A tyrosine on a β-strand, with helical leucines to either side, was the centerpiece of this site on the VRR-NUC domain-containing protein from Fengtaivirus.

Target sequence: MKEYTDPNPLERDFQAWLIKYAKRRGWLAQKLVSQSANGWPDVLLLRAGRVILIEAKTPLGELSGNQRIRHREILAHGGEVYCFNHDDRVAVMRLLH

Starting nanobody: QVQLQESGGGLVQPGGSLRLSCAASGDISSILRMGWYRQSPGKQRELVATITIASSRDHVYSVKGRFTISRENAKNAWYLQMNSLKPEDTGVYYCHARLGGGRQSWGQGTQVTVSS

Structure prediction before any mutation:
Amino acid sequence: MKEYTDPNPLERDFQAWLIKYAKRRGWLAQKLVSQSANGWPDVLLLRAGRVILIEAKTPLGELSGNQRIRHREILAHGGEVYCFNHDDRVAVMRLLH
Amino acid sequence: QVQLQESGGGLVQPGGSLRLSCAASGDISSILRMGWYRQSPGKQRELVATITIASSRDHVYSVKGRFTISRENAKNAWYLQMNSLKPEDTGVYYCHARLGGGRQSWGQGTQVTVSS
């Protein structure tokens, strides 16, 4: 079971960068610490009515079974969810442009 | 802008297979996620499958095990392989792309009919 306050250092650093970058670009950024244990993505971003959920992983990290189920549910309801790692910073910047 | 065009729909018997194709043109490099959706009369459009493009690997999701999404970068094309088709799979199938900046693009749709 993943502790909400101590993820892998690369994952933690990517999350911190993501939140800071998103705020600079005008997004409300919220870490979903307690909801991550229920398979919810790590970060919620909101701007101008657009909601994006981001799961932060290391490059080798995989979604757990609960995370895969939750991602599918989000997509099925028309939500935006992405799984990114620290090598995906350019993709994040394009997404949040 | 990205333009999407579907092909490969048609009439098929229960238990049969179809392969849908989506050809993309325009600003292809802006595509972050490609998907297939379907819609039956009187129902909301529903997700069938997606590919999310990431630096390290593509992330693939499909709602049904009978359906497989894939892409062919050389042709700027994405496919939906549909096997073991059932009458409930009848509907209009739409290619979808999600782009940077919140933009989306949809194809015109291709009819799939599963009937004896």

All structures and binding effects here were computed, and none was measured. Numbering is sequential along each chain, with no antibody scheme, and residues are the nanobody's unless assigned to the target.

Initially, R33 and T52 rested against that tyrosine, target Y82, while L32 met target L95. Framework residues L47 and Y61 covered target L75, and R98 in CDR3 formed a salt bridge with target E80.

The first mutant, T52→I/I53→V/S55→G in CDR2, was predicted to bind more tightly and became the current lead. I52 kept target Y82 and added V81, plausibly because a fully nonpolar side chain suited that strand. V53 made no lasting contact, and G55 only grazed the surface. R33 shifted from target V81 and Y82 to L75, while A54 settled against target Y82 and F84. No single substitution could be credited.

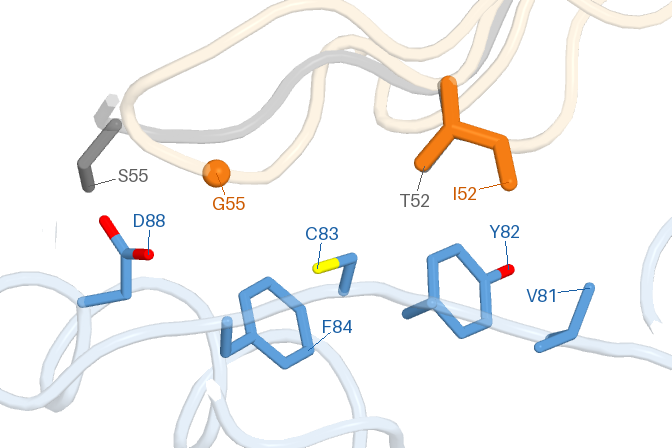
S55→G and T52→I near target V81, Y82 and F84, with the old binder laid onto the new pose (old side chains gray, new orange, target blue). Throughout, dashed lines are the polar contacts of just the one model drawn; only those that persist from model to model count as bonds in the text.

L32→Y/R57→Y was predicted to bind far more weakly than the current lead, and no reliable pose emerged. L32 had covered target L95, while R57 had hydrogen-bonded to the backbone of target P59 and G61 and paired with E62. Tyrosine lacks the charge for that pairing, a possible contributor.

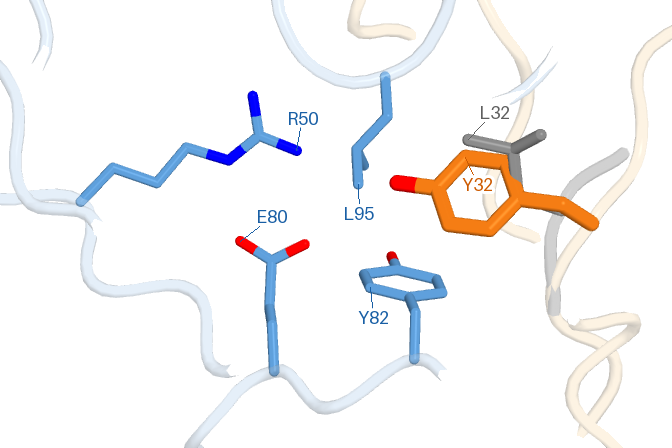
L32→Y laid onto the earlier pose, near target Y82 and L95.

With A54→I, predicted binding tightened, and the substitution was kept. Isoleucine retained target Y82 and F84 and extended to A91 and L95, apparently filling a hydrophobic hollow that alanine had left partly empty. S29 also gained a backbone hydrogen bond to target R94.

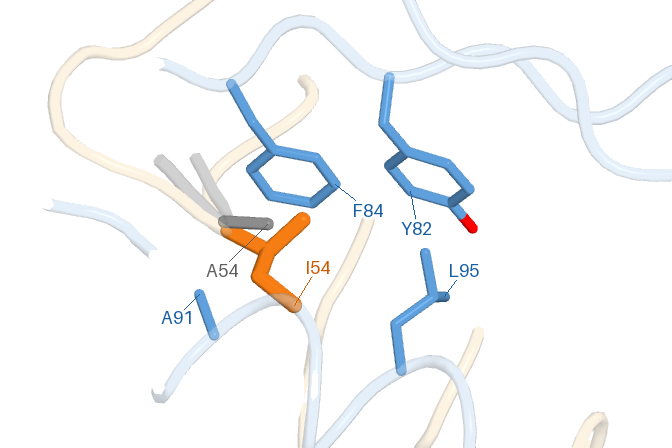
A54→I among target Y82, F84, A91 and L95.

Next came I54→Y/R98→Q/G101→N, which was expected to bind far more weakly and could not be placed with confidence. Tyrosine may have been too bulky for the hollow, and glutamine could not keep the salt bridge to target E80. G101 had only brushed target R50.

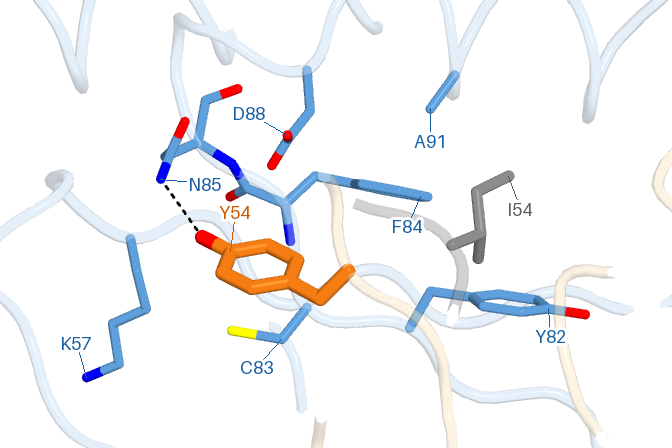
I54→Y near target Y82, F84 and A91.

For R33→A/I52→N, the prediction was much weaker binding, without a dependable pose. R33 had leaned on target L75 and I52 on target Y82, so both substitutions probably removed useful nonpolar surface.

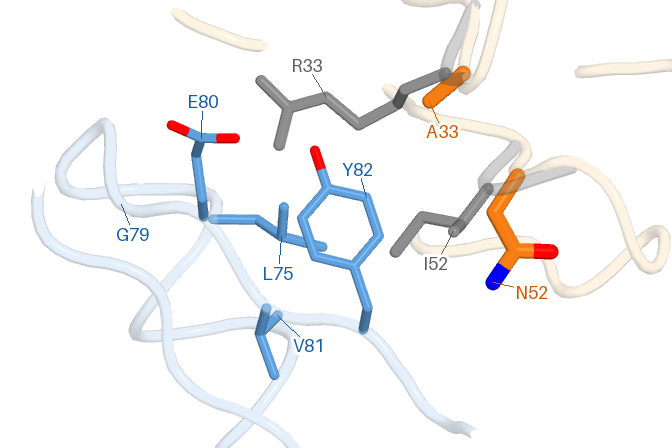
I52→N and R33→A laid onto the earlier pose, near target L75 and Y82.

L32→F alone, in CDR1, was predicted to bind far more weakly. Leucine had only skimmed target R94 and L95, and with no trustworthy pose for the mutant, the contacts did not explain the drop.

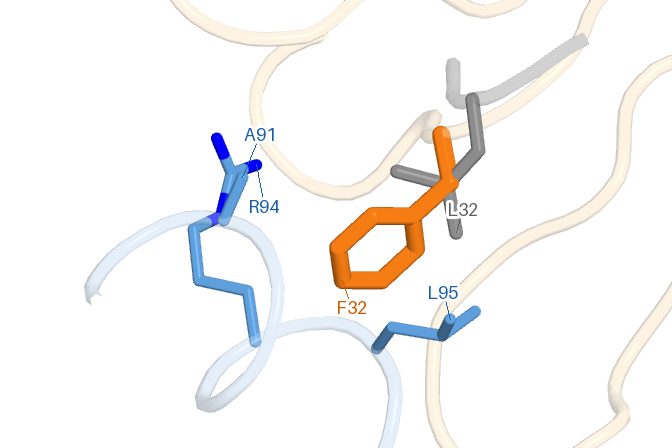
L32→F beside target A91, R94 and L95.

L32→V/I52→L/I54→R sharply weakened predicted binding and left the pose uncertain. Putting a charge into the hydrophobic hollow around I54 was a likely cost, although reshaping the contact with target Y82 or shortening L32 could also have mattered.

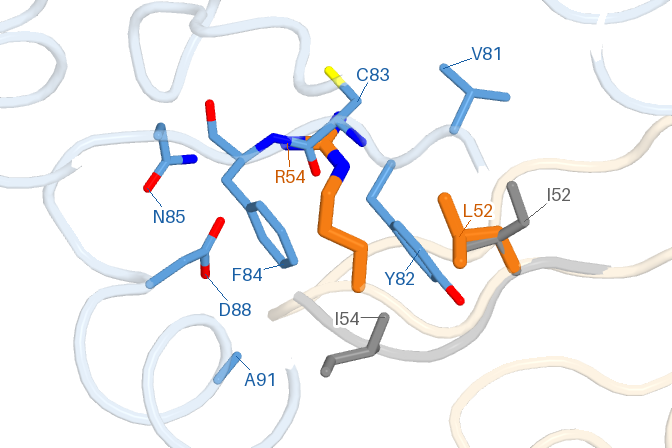
I54→R and I52→L laid onto the earlier pose, near target Y82, F84 and A91.

The mutant S29→Y/I52→F/G55→Y was computed to bind far more weakly. Y29 kept the backbone bond to target R94, F52 reached target L75 as well as Y82, and Y55 lay along target Y82 to F84, hydrogen-bonding to the C83 backbone. However, R33, S56 and H59 lost their respective contacts with target L75, N85 and C83. The new rings seemed to gain ground at their neighbors' expense.

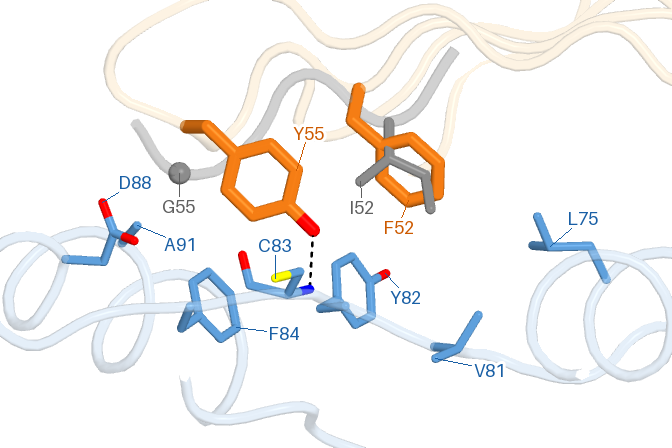
G55→Y and I52→F near target L75, Y82, C83 and F84.

S29→F/L32→F/M34→I, all in CDR1, was predicted to bind more tightly and took over as the current lead. F32 lay against target R94 and L95, which leucine had hardly reached. F29 preserved the backbone bond, I34 made no steady target contact, and Y61 picked up target L63. Since L32→F had fared badly alone, one or both companion substitutions may have helped the loop accommodate the ring.

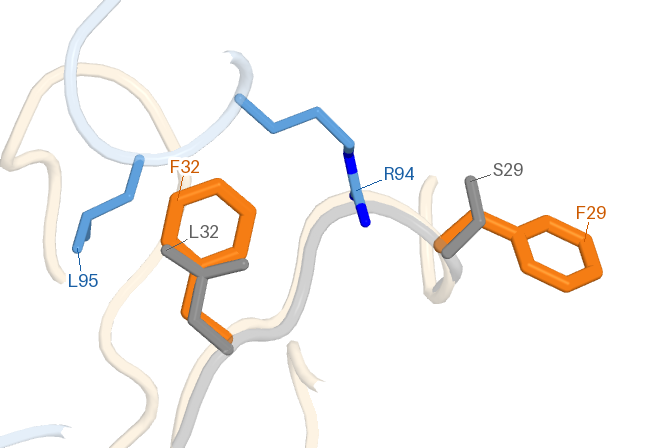
L32→F and S29→F beside target R94 and L95.

Predicted binding became far weaker with F32→R/I52→L/R98→S, which had no convincing pose. The substitutions put a positive charge where phenylalanine had met target R94, altered the branching against target Y82 and removed the partner of target E80. Their effects could not be separated.

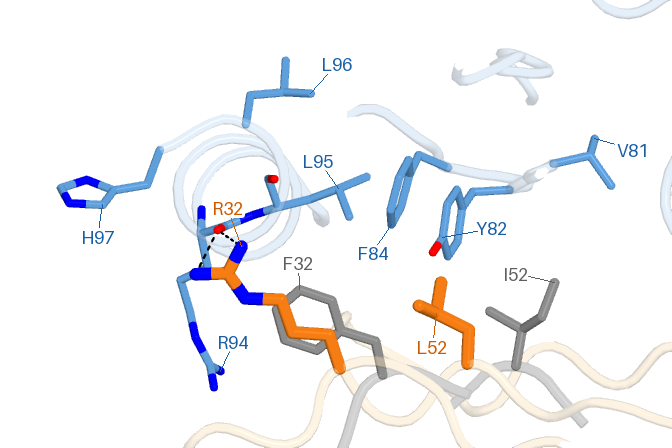
F32→R and I52→L near target Y82, R94 and L95.

T50→H/I54→Q/S56→F was expected to bind much more weakly, and its placement was unresolved. T50 had rested on target L75, I54 had filled the hollow, and S56 had hydrogen-bonded to target N85 and D88. Plausibly, the mutant offered polar groups to nonpolar patches and a nonpolar ring to a polar one.

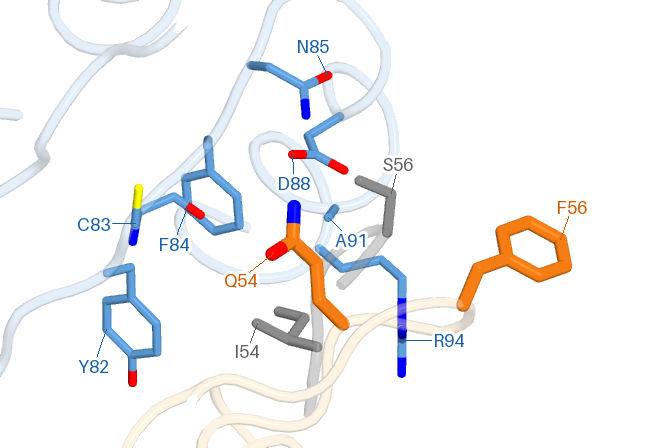
I54→Q and S56→F laid onto the earlier pose, near target F84, N85 and D88.

On its own, R33→Y was predicted to bind far more weakly. Arginine had only grazed target L75, G79 and E80, and tyrosine merely grazed the first. R98 no longer sat near the like charge of target R50, but S56 lost its bond to target N85, hinting at a shifted fit. These changes hardly explained so large a drop.

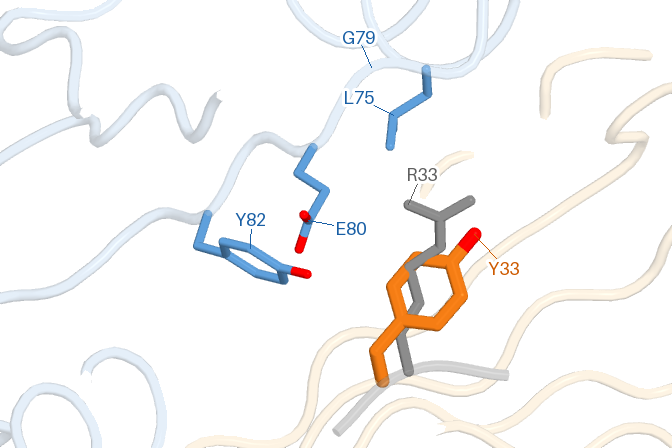
R33→Y near target L75, G79 and E80.

The single substitution I52→N gave far weaker predicted binding and no reliable pose. Asparagine is close to isoleucine in size but polar, which suggested that target Y82 needed a hydrophobic partner here.

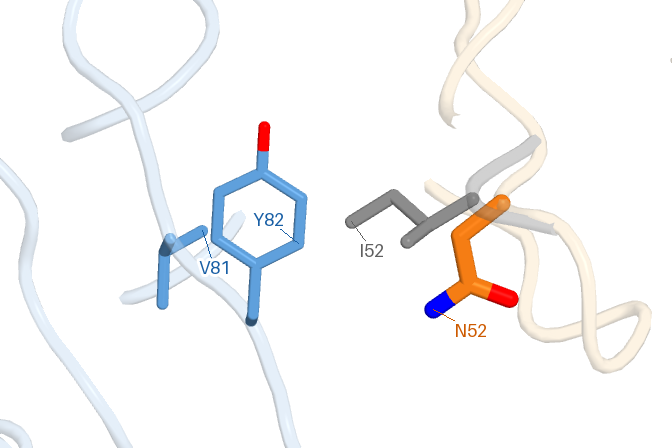
I52→N laid onto the earlier pose, beside target V81 and Y82.

F29→W/F32→W was predicted to bind more weakly. W32 still covered target R94 and L95, but W29 lost the backbone bond, I54 let go of target A91, and R98 parted from target E80. The larger rings may have nudged the nanobody out of position.

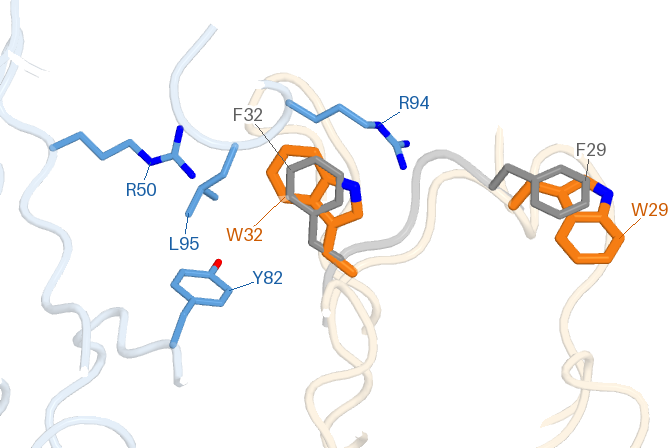
F32→W and F29→W near target R94 and L95.

R33→S/G101→R was computed to bind more tightly and became the current lead. S33 gave up only glancing contacts, while R101 in CDR3 made a hydrogen bond to target H97 that glycine had lacked. R98 was also no longer close to target R50, perhaps easing repulsion. Either substitution could have been responsible.

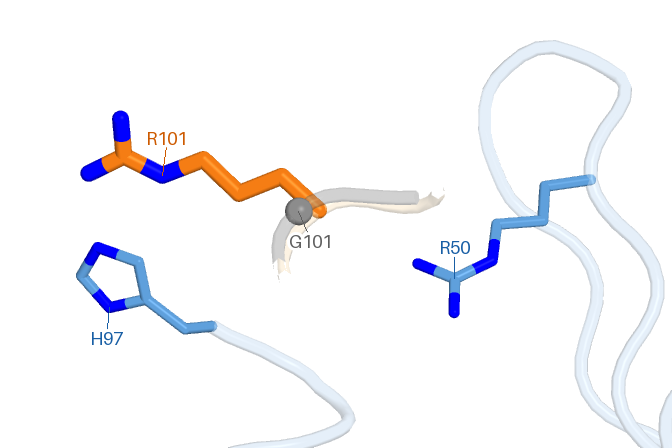
G101→R near target R50 and H97.

I54→L/S56→G/R57→K left predicted binding about unchanged and was not adopted. Leucine covered the same hollow as isoleucine. G56 kept only the backbone bond to target D88, and K57 merely brushed target G61, losing arginine's hydrogen bonds and salt bridge. Those side-chain bonds seemed dispensable, at least in this combination.

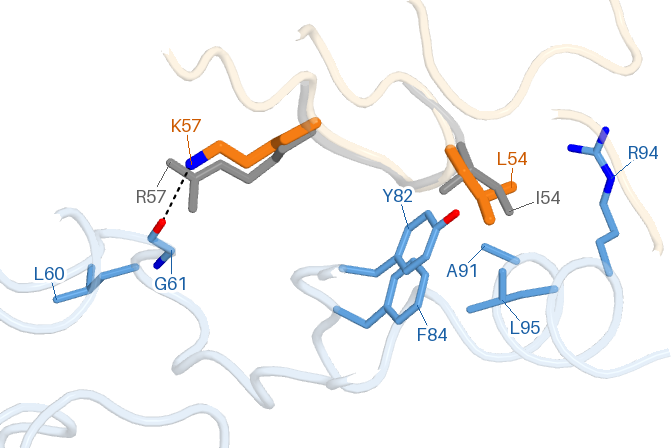
I54→L and R57→K near target G61, Y82, F84 and L95.

The best design overall therefore carried S29→F/L32→F/R33→S/M34→I/T52→I/I53→V/A54→I/S55→G/G101→R. It was predicted to bind far more tightly than the starting nanobody, with a confidently modelled interface.

Final sequence: QVQLQESGGGLVQPGGSLRLSCAASGDIFSIFSIGWYRQSPGKQRELVATIIVIGSRDHVYSVKGRFTISRENAKNAWYLQMNSLKPEDTGVYYCHARLGRGRQSWGQGTQVTVSS

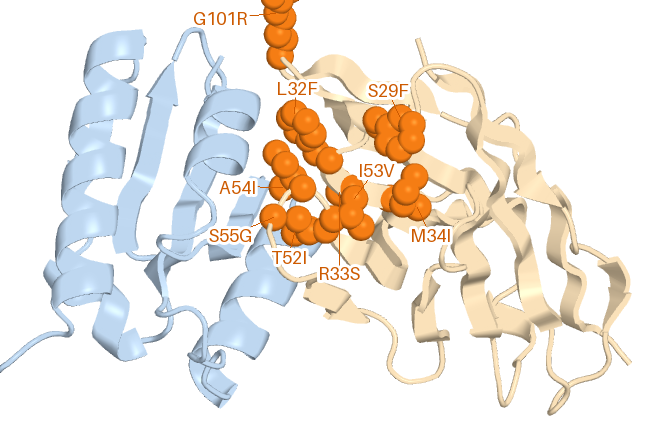
The final complex, with the target pale blue, the nanobody pale orange and side chains that differ from the start as orange spheres.

Overall, the predictions favored an aliphatic center: isoleucine at binder position 52 against target Y82, and isoleucine or leucine at 54 among target Y82, F84, A91 and L95. Phenylalanine at 32 suited target R94 and L95, but only in the company of F29 and I34. Around that center, L47, T50 and Y61 covered target L75, and R98 paired with target E80. A small S33 was favored together with R101, which reached target H97, while the polar contacts of S56 and R57 looked more negotiable. The predictions argued against asparagine at 52, tyrosine at 33 and paired tryptophans at 29 and 32. They also disfavored combinations that removed R98, put polar or charged side chains at 54, or crowded CDR2 with aromatic rings.